# Nanobody interface with a CBS domain-containing protein

Target, a CBS domain-containing protein: MHVRDIMITDVVSCSVAEPLQTAVGKMLDAGVGSVIVTREGNPTGIVTETDVLWEGYDTGRCFENISVEEAMSHPLVTIAPDRTVQSASRKMIDDGIKKLAVVDGLDLVGIITLTDLVSHEDDLLDQAHREEAQRLDWEL

Starting nanobody (numbered sequentially along the chain): QVQLVESGGGLVRTGGSLRLSCAASGSIFRFSSTKWYRQAPGLQREWIATIATEGEDLYASSVEGRFTGSRENEETVYLYLNNLEPEDTAVYYCEVSYYGSSRRYWGQGTQVTVSS

A model of the two together, with the target as the first chain:
Amino acid sequence: MHVRDIMITDVVSCSVAEPLQTAVGKMLDAGVGSVIVTREGNPTGIVTETDVLWEGYDTGRCFENISVEEAMSHPLVTIAPDRTVQSASRKMIDDGIKKLAVVDGLDLVGIITLTDLVSHEDDLLDQAHREEAQRLDWEL
Amino acid sequence: QVQLVESGGGLVRTGGSLRLSCAASGSIFRFSSTKWYRQAPGLQREWIATIATEGEDLYASSVEGRFTGSRENEETVYLYLNNLEPEDTAVYYCEVSYYGSSRRYWGQGTQVTVSS
Repeated sequence: MHVRDIMITDVVSCSVAEPLQTAVGKMLDAGVGSVIVTREGNPTGIVTETDVLWEGYDTGRCFENISVEEAMSHPLVTIAPDRTVQSASRKMIDDGIKKLAVVDGLDLVGIITLTDLVSHEDDLLDQAHREEAQRLDWEL
Repeated sequence: QVQLVESGGGLVRTGGSLRLSCAASGSIFRFSSTKWYRQAPGLQREWIATIATEGEDLYASSVEGRFTGSRENEETVYLYLNNLEPEDTAVYYCEVSYYGSSRRYWGQGTQVTVSS
């Protein structure tokens, strides 16, 4: 099973030039916990709910006055769509992250999350997953 | 435990230059971008730069063209402050977000004072 088989293809994104309020609005409207950030169409970063919390806490500024460029996690951590879901799991464990942007060449084609991997555990060749799976102890 | 130490601040005349450094224990800069912030007395903290692990570095418009970051190695990141003005007077902080964690790490800051 490959990353392309379980990734979310309807990716929510915003431009690096936009205020944080736009990214937050997109999170709320789409019911997602993160927004991919693009510069001239190229994926460059990610804004997460935790990023939003830190900006509000540290600065006390209104989201309209905080740029996405300031708030985002940069650079973006990515994986190719033809990689295995085991490779995605390993990268999440090794980097201690729960979301990967799926990029094919320079094109943003999806997002894969730890939640998606857990949700497909029964569909991910149970024997191979359980035999090769690492115990995961992530921080949220 | 990660420890960040900013240094290189000081008193400089208008038009002068300084090099700030952000030093960390271990190889944290290999895996994490470094953000630079500053805070003048009575003002809100201002983001000024992101020095990326790879790819393009990012700068706030207030400092673009005057400030330049560089990565020395896995333990040290620099910020070069050029053409300094009295408005650049602030305490400068570096911050890292370790990959895989929402935790942020930052130091106590280094004072930059620009006299007219």

All structures were computed, and so was every judgment that a swap raised, lowered or preserved binding; nothing was measured.

## CDR2 and the target's H74 loop

The first candidate made the swap L58A, which was predicted to compromise binding relative to the starting design, the initial baseline. The binder's L58, in CDR2, had rested against target H74, whereas the variant could not be placed reliably. Alanine was probably too short to cover the histidine ring.

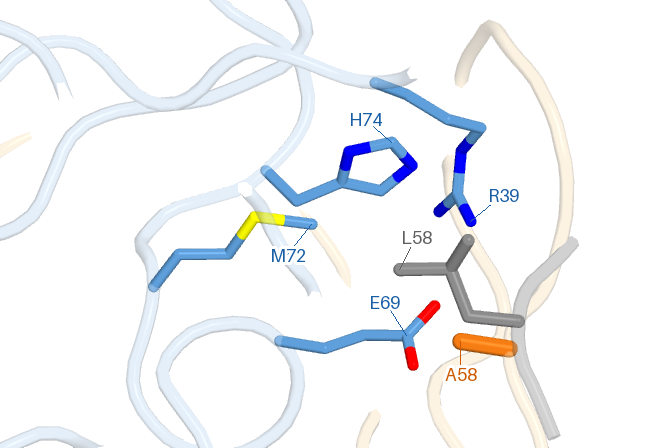
L58A near target R39, E69, M72 and H74, with the old side chain gray, the new one orange and target residues blue. Dashes in these pictures mark polar contacts in a single prediction; a bond that most other predictions lack is treated as absent in the text.

For T50V, E56K, L58F and G100A together, the predicted direction of binding was downward. In the baseline, binder T50 had grazed target H74, L58 had leaned on it, and the E56 backbone had hydrogen-bonded to it. G100, in CDR3, had made a backbone bond with target G96. With so much changed around one histidine and no trustworthy pose, no single swap could be blamed.

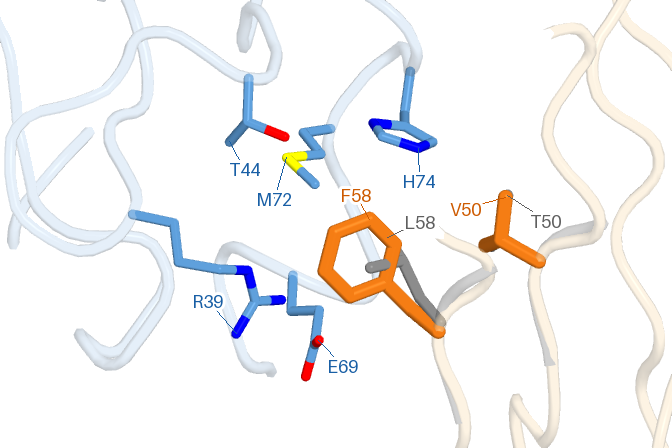
L58F and T50V, overlaid on the earlier pose, near target R39, E69, M72 and H74.

## CDR1 and CDR3 side chains

The modelled interface after K35A and S102T was plausibly less stable. The binder's K35, in CDR1, had hydrogen-bonded to the backbone of target E70 and M72, and the backbone of its S102 had bonded to target W54. The variant's placement was uncertain. Alanine has no amino group to offer backbone carbonyls, making K35A a reasonable but unproven suspect.

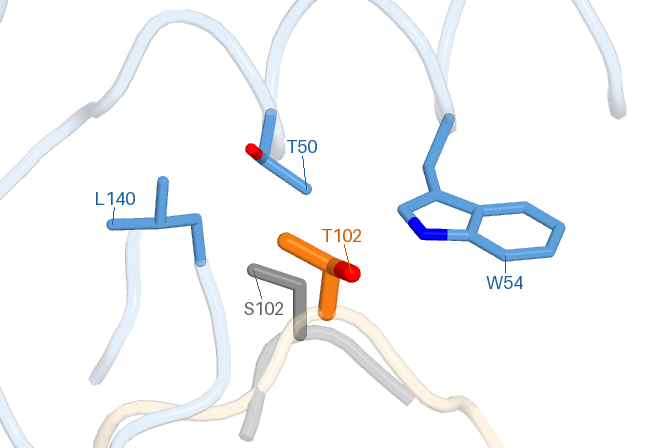
S102T, overlaid on the earlier pose, near target T50 and W54.

In the Y99W variant, the binder's predicted hold on the target was weaker. Its Y99, in CDR3, had lain against target V77, but tryptophan yielded no dependable pose. The larger double ring may not have fitted that surface.

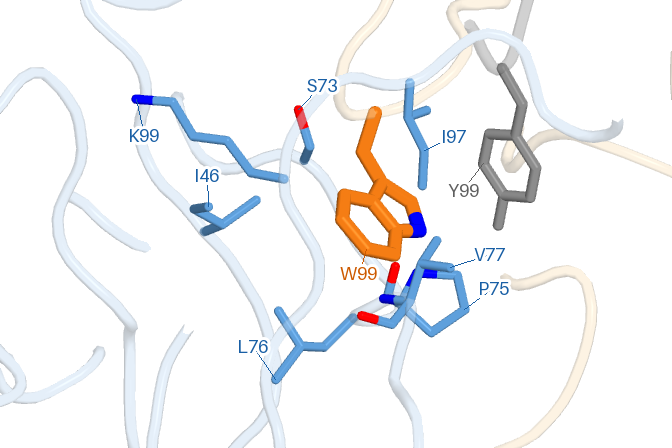
Y99W, overlaid on the earlier pose, near target I46, P75, V77 and I97.

S102T with R104Q pushed predicted binding downward. Besides the S102 backbone bond, the baseline had binder R104 lying against target W54 and forming a salt bridge with target E55. The variant found no convincing position. Glutamine would give up the charge pairing, although S102T had now appeared in two weaker candidates and could also have contributed.

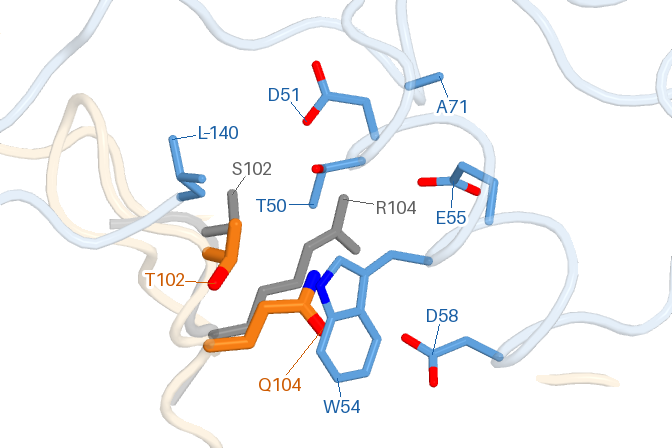
S102T and R104Q, overlaid on the earlier pose, near target D51, W54 and E55.

## Around target P75 and W54

For E54N with S102P, the short version was likely better predicted binding. In CDR2, N54 settled against target P75, which E54 had only brushed. P102 kept the backbone bond to target W54, and proline may have stiffened CDR3. Elsewhere, binder Q44 lost its bond to the backbone of target T59, while binder E95 no longer sat close to the like-charged target D58. The pair became the baseline, with their separate contributions unknown.

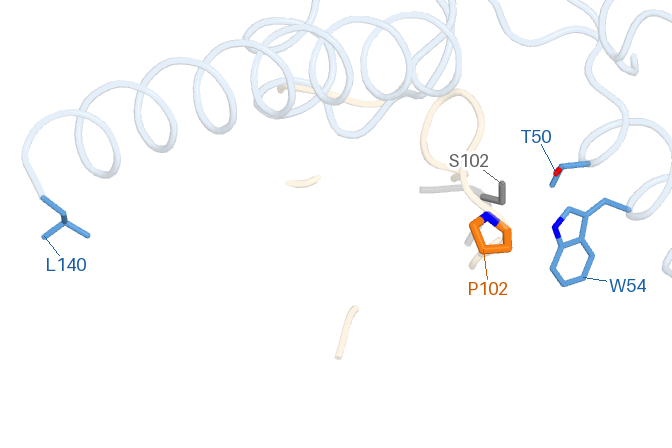
S102P near target T50 and W54.

If S32R were added, the computation suggested, binding would probably improve. The CDR1 serine had made no lasting contact, whereas arginine reached the backbone of target P75 with a hydrogen bond. Binder R30 also gained a salt bridge with target D95, and binder Y99 moved against that same residue. These gains apparently outweighed the return of binder E95 to the vicinity of target D58. S32R was carried forward.

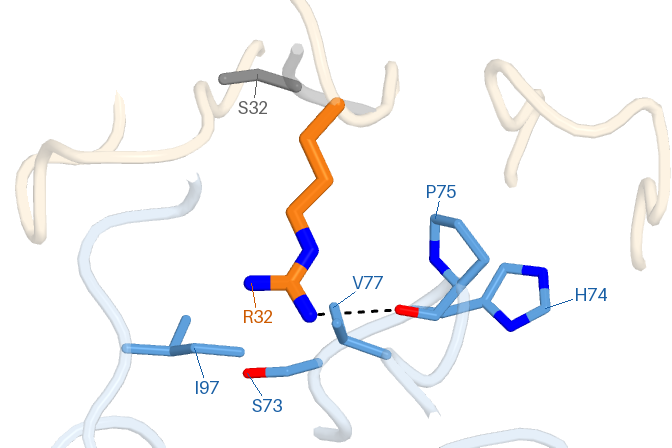
S32R near target S73, H74, P75 and V77.

With S33D, the computed direction of binding was downward. Old and new CDR1 residues both only skimmed target H74, and binder R32 even gained contact with target S73, so the contacts did not explain the decline. The baseline kept serine.

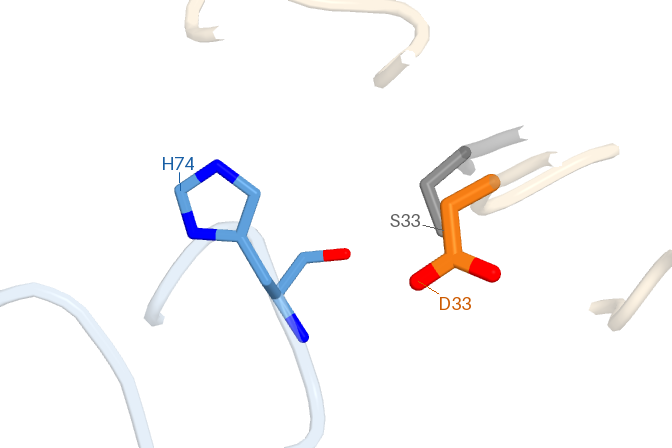
S33D beside target H74.

After R32F, K35Y, R103V and R104Q, the modelled interface was far less stable, with no credible pose. Binder R32 and K35 had supplied hydrogen bonds to the target backbone. R103 had been in slight contact with target W54, while R104 had lain on that ring and paired with target D51 and E55. Removing four positive side chains at once plausibly cost too much on a surface rich in carbonyls and acids.

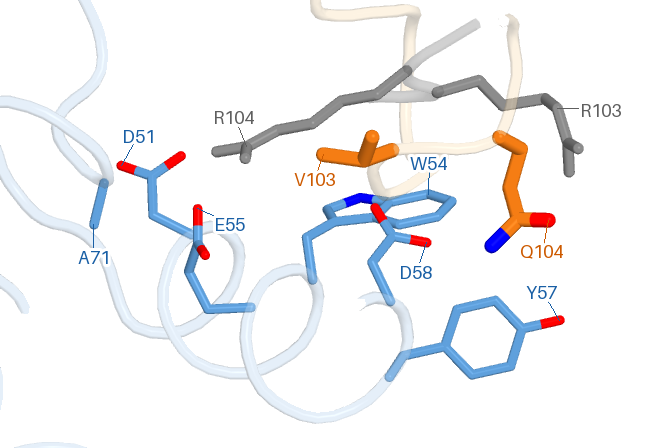
R104Q and R103V, overlaid on the earlier pose, near target D51, W54 and E55.

In the variant with R30H and T53S, the binder's predicted hold was stronger. H30, in CDR1, gave up the salt bridge that R30 had made with target D95, and S53, in CDR2, grazed target P75 just as threonine had. The contacts did not account for the gain, but the salt bridge appeared dispensable. Both swaps entered the baseline.

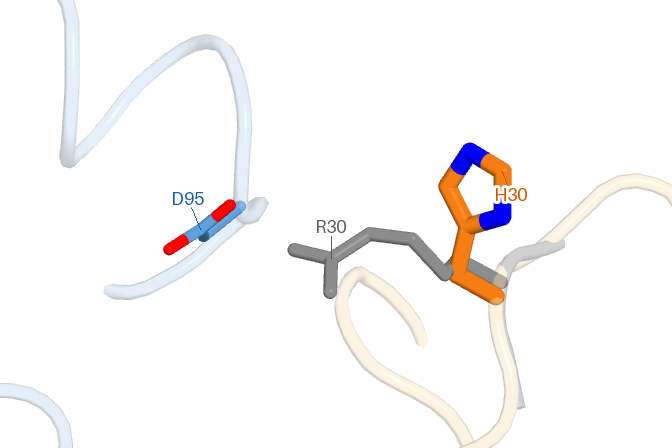
R30H near target D95.

## The CDR3 tip and neighbouring loops

L58I with G100E moved predicted binding downward. Binder I58 kept contact with target H74 and added target E69. Binder E100 met target T48 and formed a salt bridge with target K99, but lacked the glycine's backbone bond, which by then went to target D95. Binder A52 and Y99 gained contacts along the target's H74 loop, while R32 lost its bond to target P75 and Y37 left target E70. The new contacts seemingly did not repay those displaced.

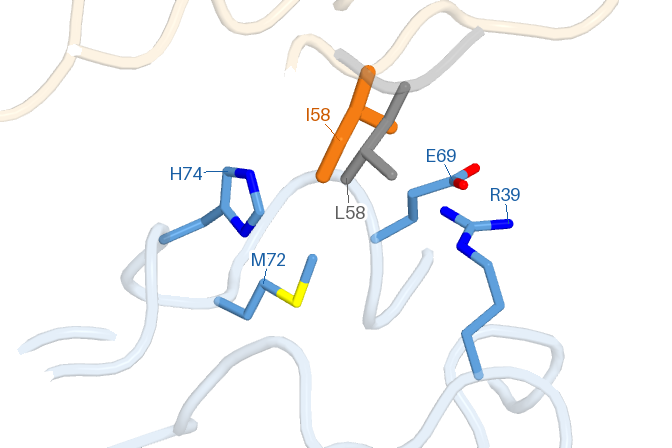
L58I near target R39, E69, M72 and H74.

For R32K with Y99H, the prediction in short was much worse binding. Binder R32 had lain along target S73 and H74 and bonded to the P75 backbone; lysine only brushed target P75, V77 and D95. Binder H99 gave up the tyrosine's contact with target V77 and just reached target G96. Bonds from binder G100 and R104 to the backbone of target D95 and A71, respectively, also disappeared. Keeping a positive charge and a ring was not enough, perhaps because arginine's flat, multi-donor tip or the larger ring mattered.

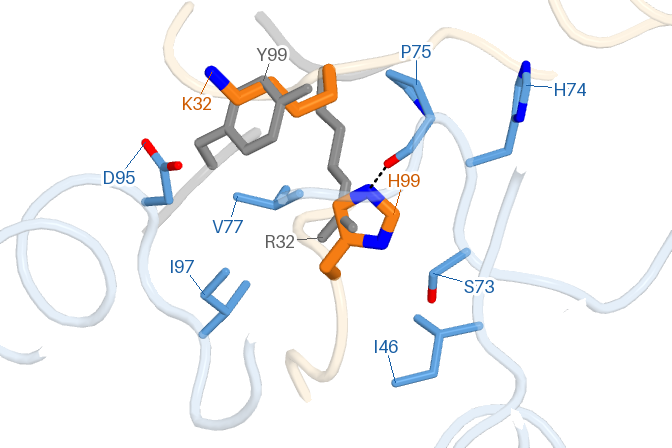
Y99H and R32K, with the old binder overlaid on the new pose, near target S73, H74, P75, V77 and D95.

If S33G and G100R were made, predicted binding would probably suffer. Binder G33 gained a backbone bond with target H74, but R100 lost the one to target D95 and found no stable partner. In the framework, binder R45 and W106 gained contacts with target D58, and W106 also with target W54. However, binder R32, Y99 and R104 lost their links to target P75, V77 and A71, respectively, suggesting a shift in how the binder sat.

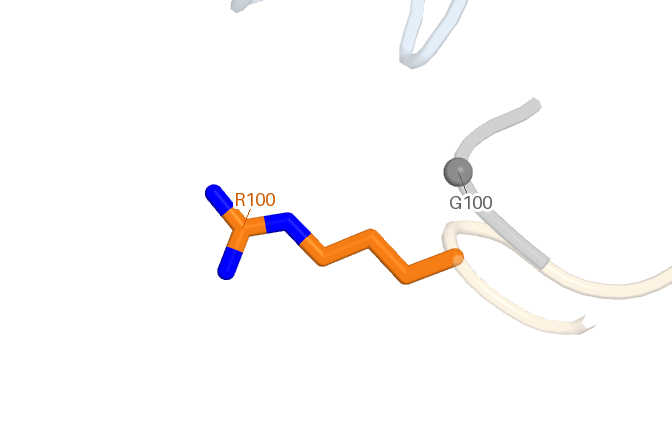
G100R, with the old binder overlaid on the new pose and no target residue close enough to be drawn.

For N54D with P102S, predicted binding showed no real movement either way. Binder D54 touched target P75 more lightly than asparagine had, and S102 kept the backbone bond to target W54. Binder E56 gained a salt bridge with target R39, while Y99 left target V77, and these changes may have cancelled. Proline did not appear essential, but the baseline stayed as it was.

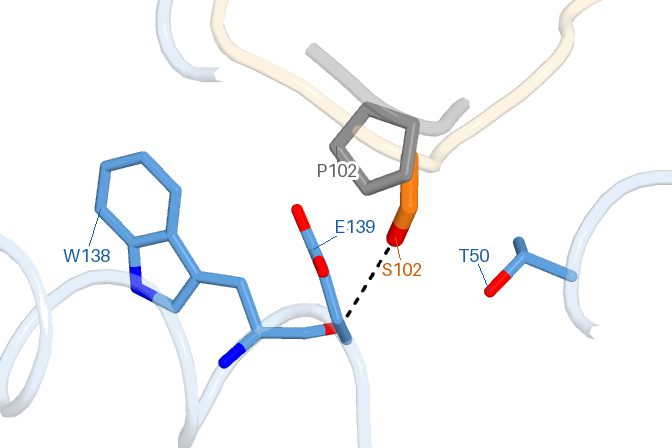
P102S near target T50, W138 and E139.

The modelled interface after S53D, N54S, D57L and G100D was much less stable, and the binder could not be positioned with confidence. Its S53 and N54 had bordered target P75, D57 had made no regular contact, and G100 had bonded to the backbone of target D95. Every replacement of G100 had now appeared in a weaker candidate. The loop tip may need glycine's flexibility, although that position was never changed alone.

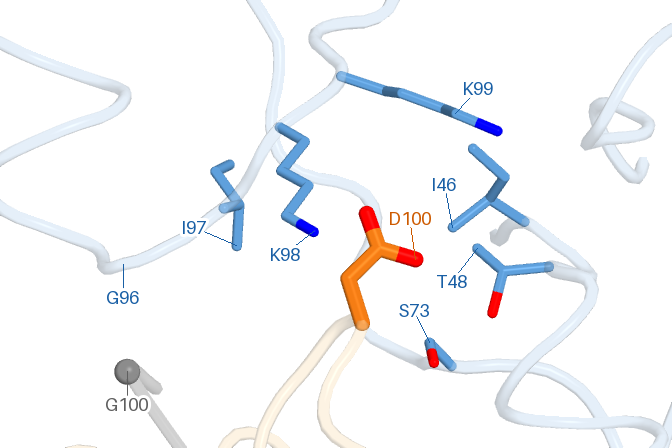
G100D, overlaid on the earlier pose, near target T48, G96, I97 and K99.

With F31V, E56D, Y99F and S101D, the binder's predicted hold on the target was stronger. Binder D56 kept its backbone bond to target H74, nestled against that residue and formed a salt bridge with target R39. The shorter acid may have suited both neighbours. Binder F99 touched target V77 and D95 only lightly, positions 31 and 101 stayed without lasting contacts, and framework W106 came to rest on target D58. E56D offered the clearest explanation, but it was not isolated. All four swaps were kept.

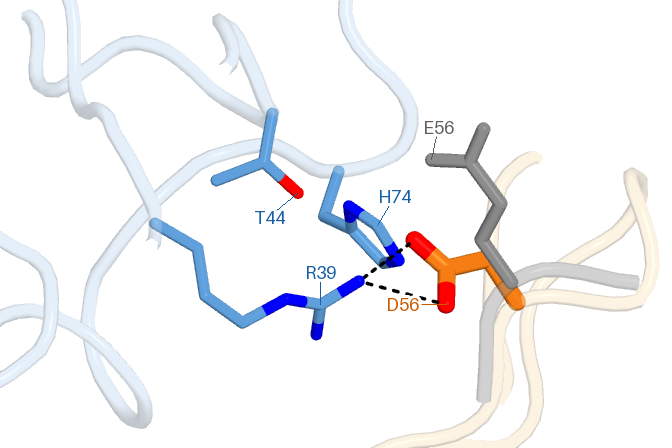
E56D near target R39, T44 and H74.

## The whole interface

That last candidate was the best overall, with a confidently modelled interface and far better predicted binding than the start. It carried R30H, F31V, S32R, T53S, E54N, E56D, Y99F, S101D and S102P.

Final nanobody: QVQLVESGGGLVRTGGSLRLSCAASGSIFHVRSTKWYRQAPGLQREWIATIASNGDDLYASSVEGRFTGSRENEETVYLYLNNLEPEDTAVYYCEVSYFGDPRRYWGQGTQVTVSS

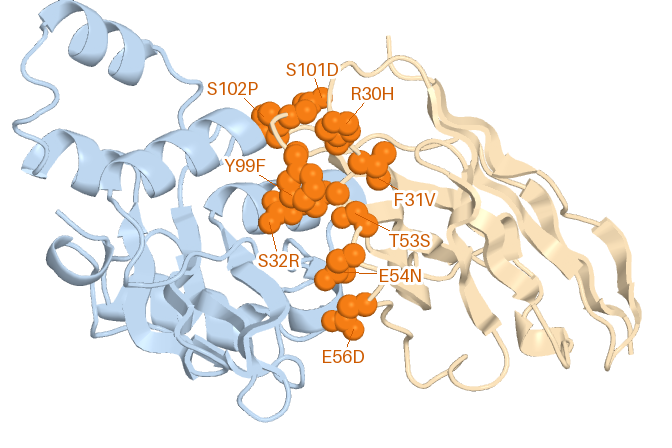
The final complex, with the target pale blue, the binder pale orange and side chains that differ from the start as orange spheres.

The predictions favored a binder that gripped the target's E70 to P75 stretch through its backbone, using arginine at binder position 32 and lysine at 35. Around target H74 and P75, they favored leucine at 58, asparagine or perhaps aspartate at 54, and aspartate at 56, within reach of target R39. The binder's framework aromatics Y37 and W47 covered target E70, with W47 also reaching E69.

On the target helix bearing D51, W54 and E55, the predictions favored arginine at binder position 104, which paired with the acids and lay against the ring. The binder's position 102 backbone and R103 also engaged target W54, and its W106 met target D58. Tyrosine or phenylalanine was acceptable at binder position 99, with glycine the safest choice at 100.

The single swaps to avoid, by prediction, were alanine at binder position 58, tryptophan at 99 and aspartate at 33. Combinations that replaced R32, K35, G100 or R104 also fared worse. A new salt bridge did not ensure a predicted gain, particularly when existing bonds to the target backbone were lost.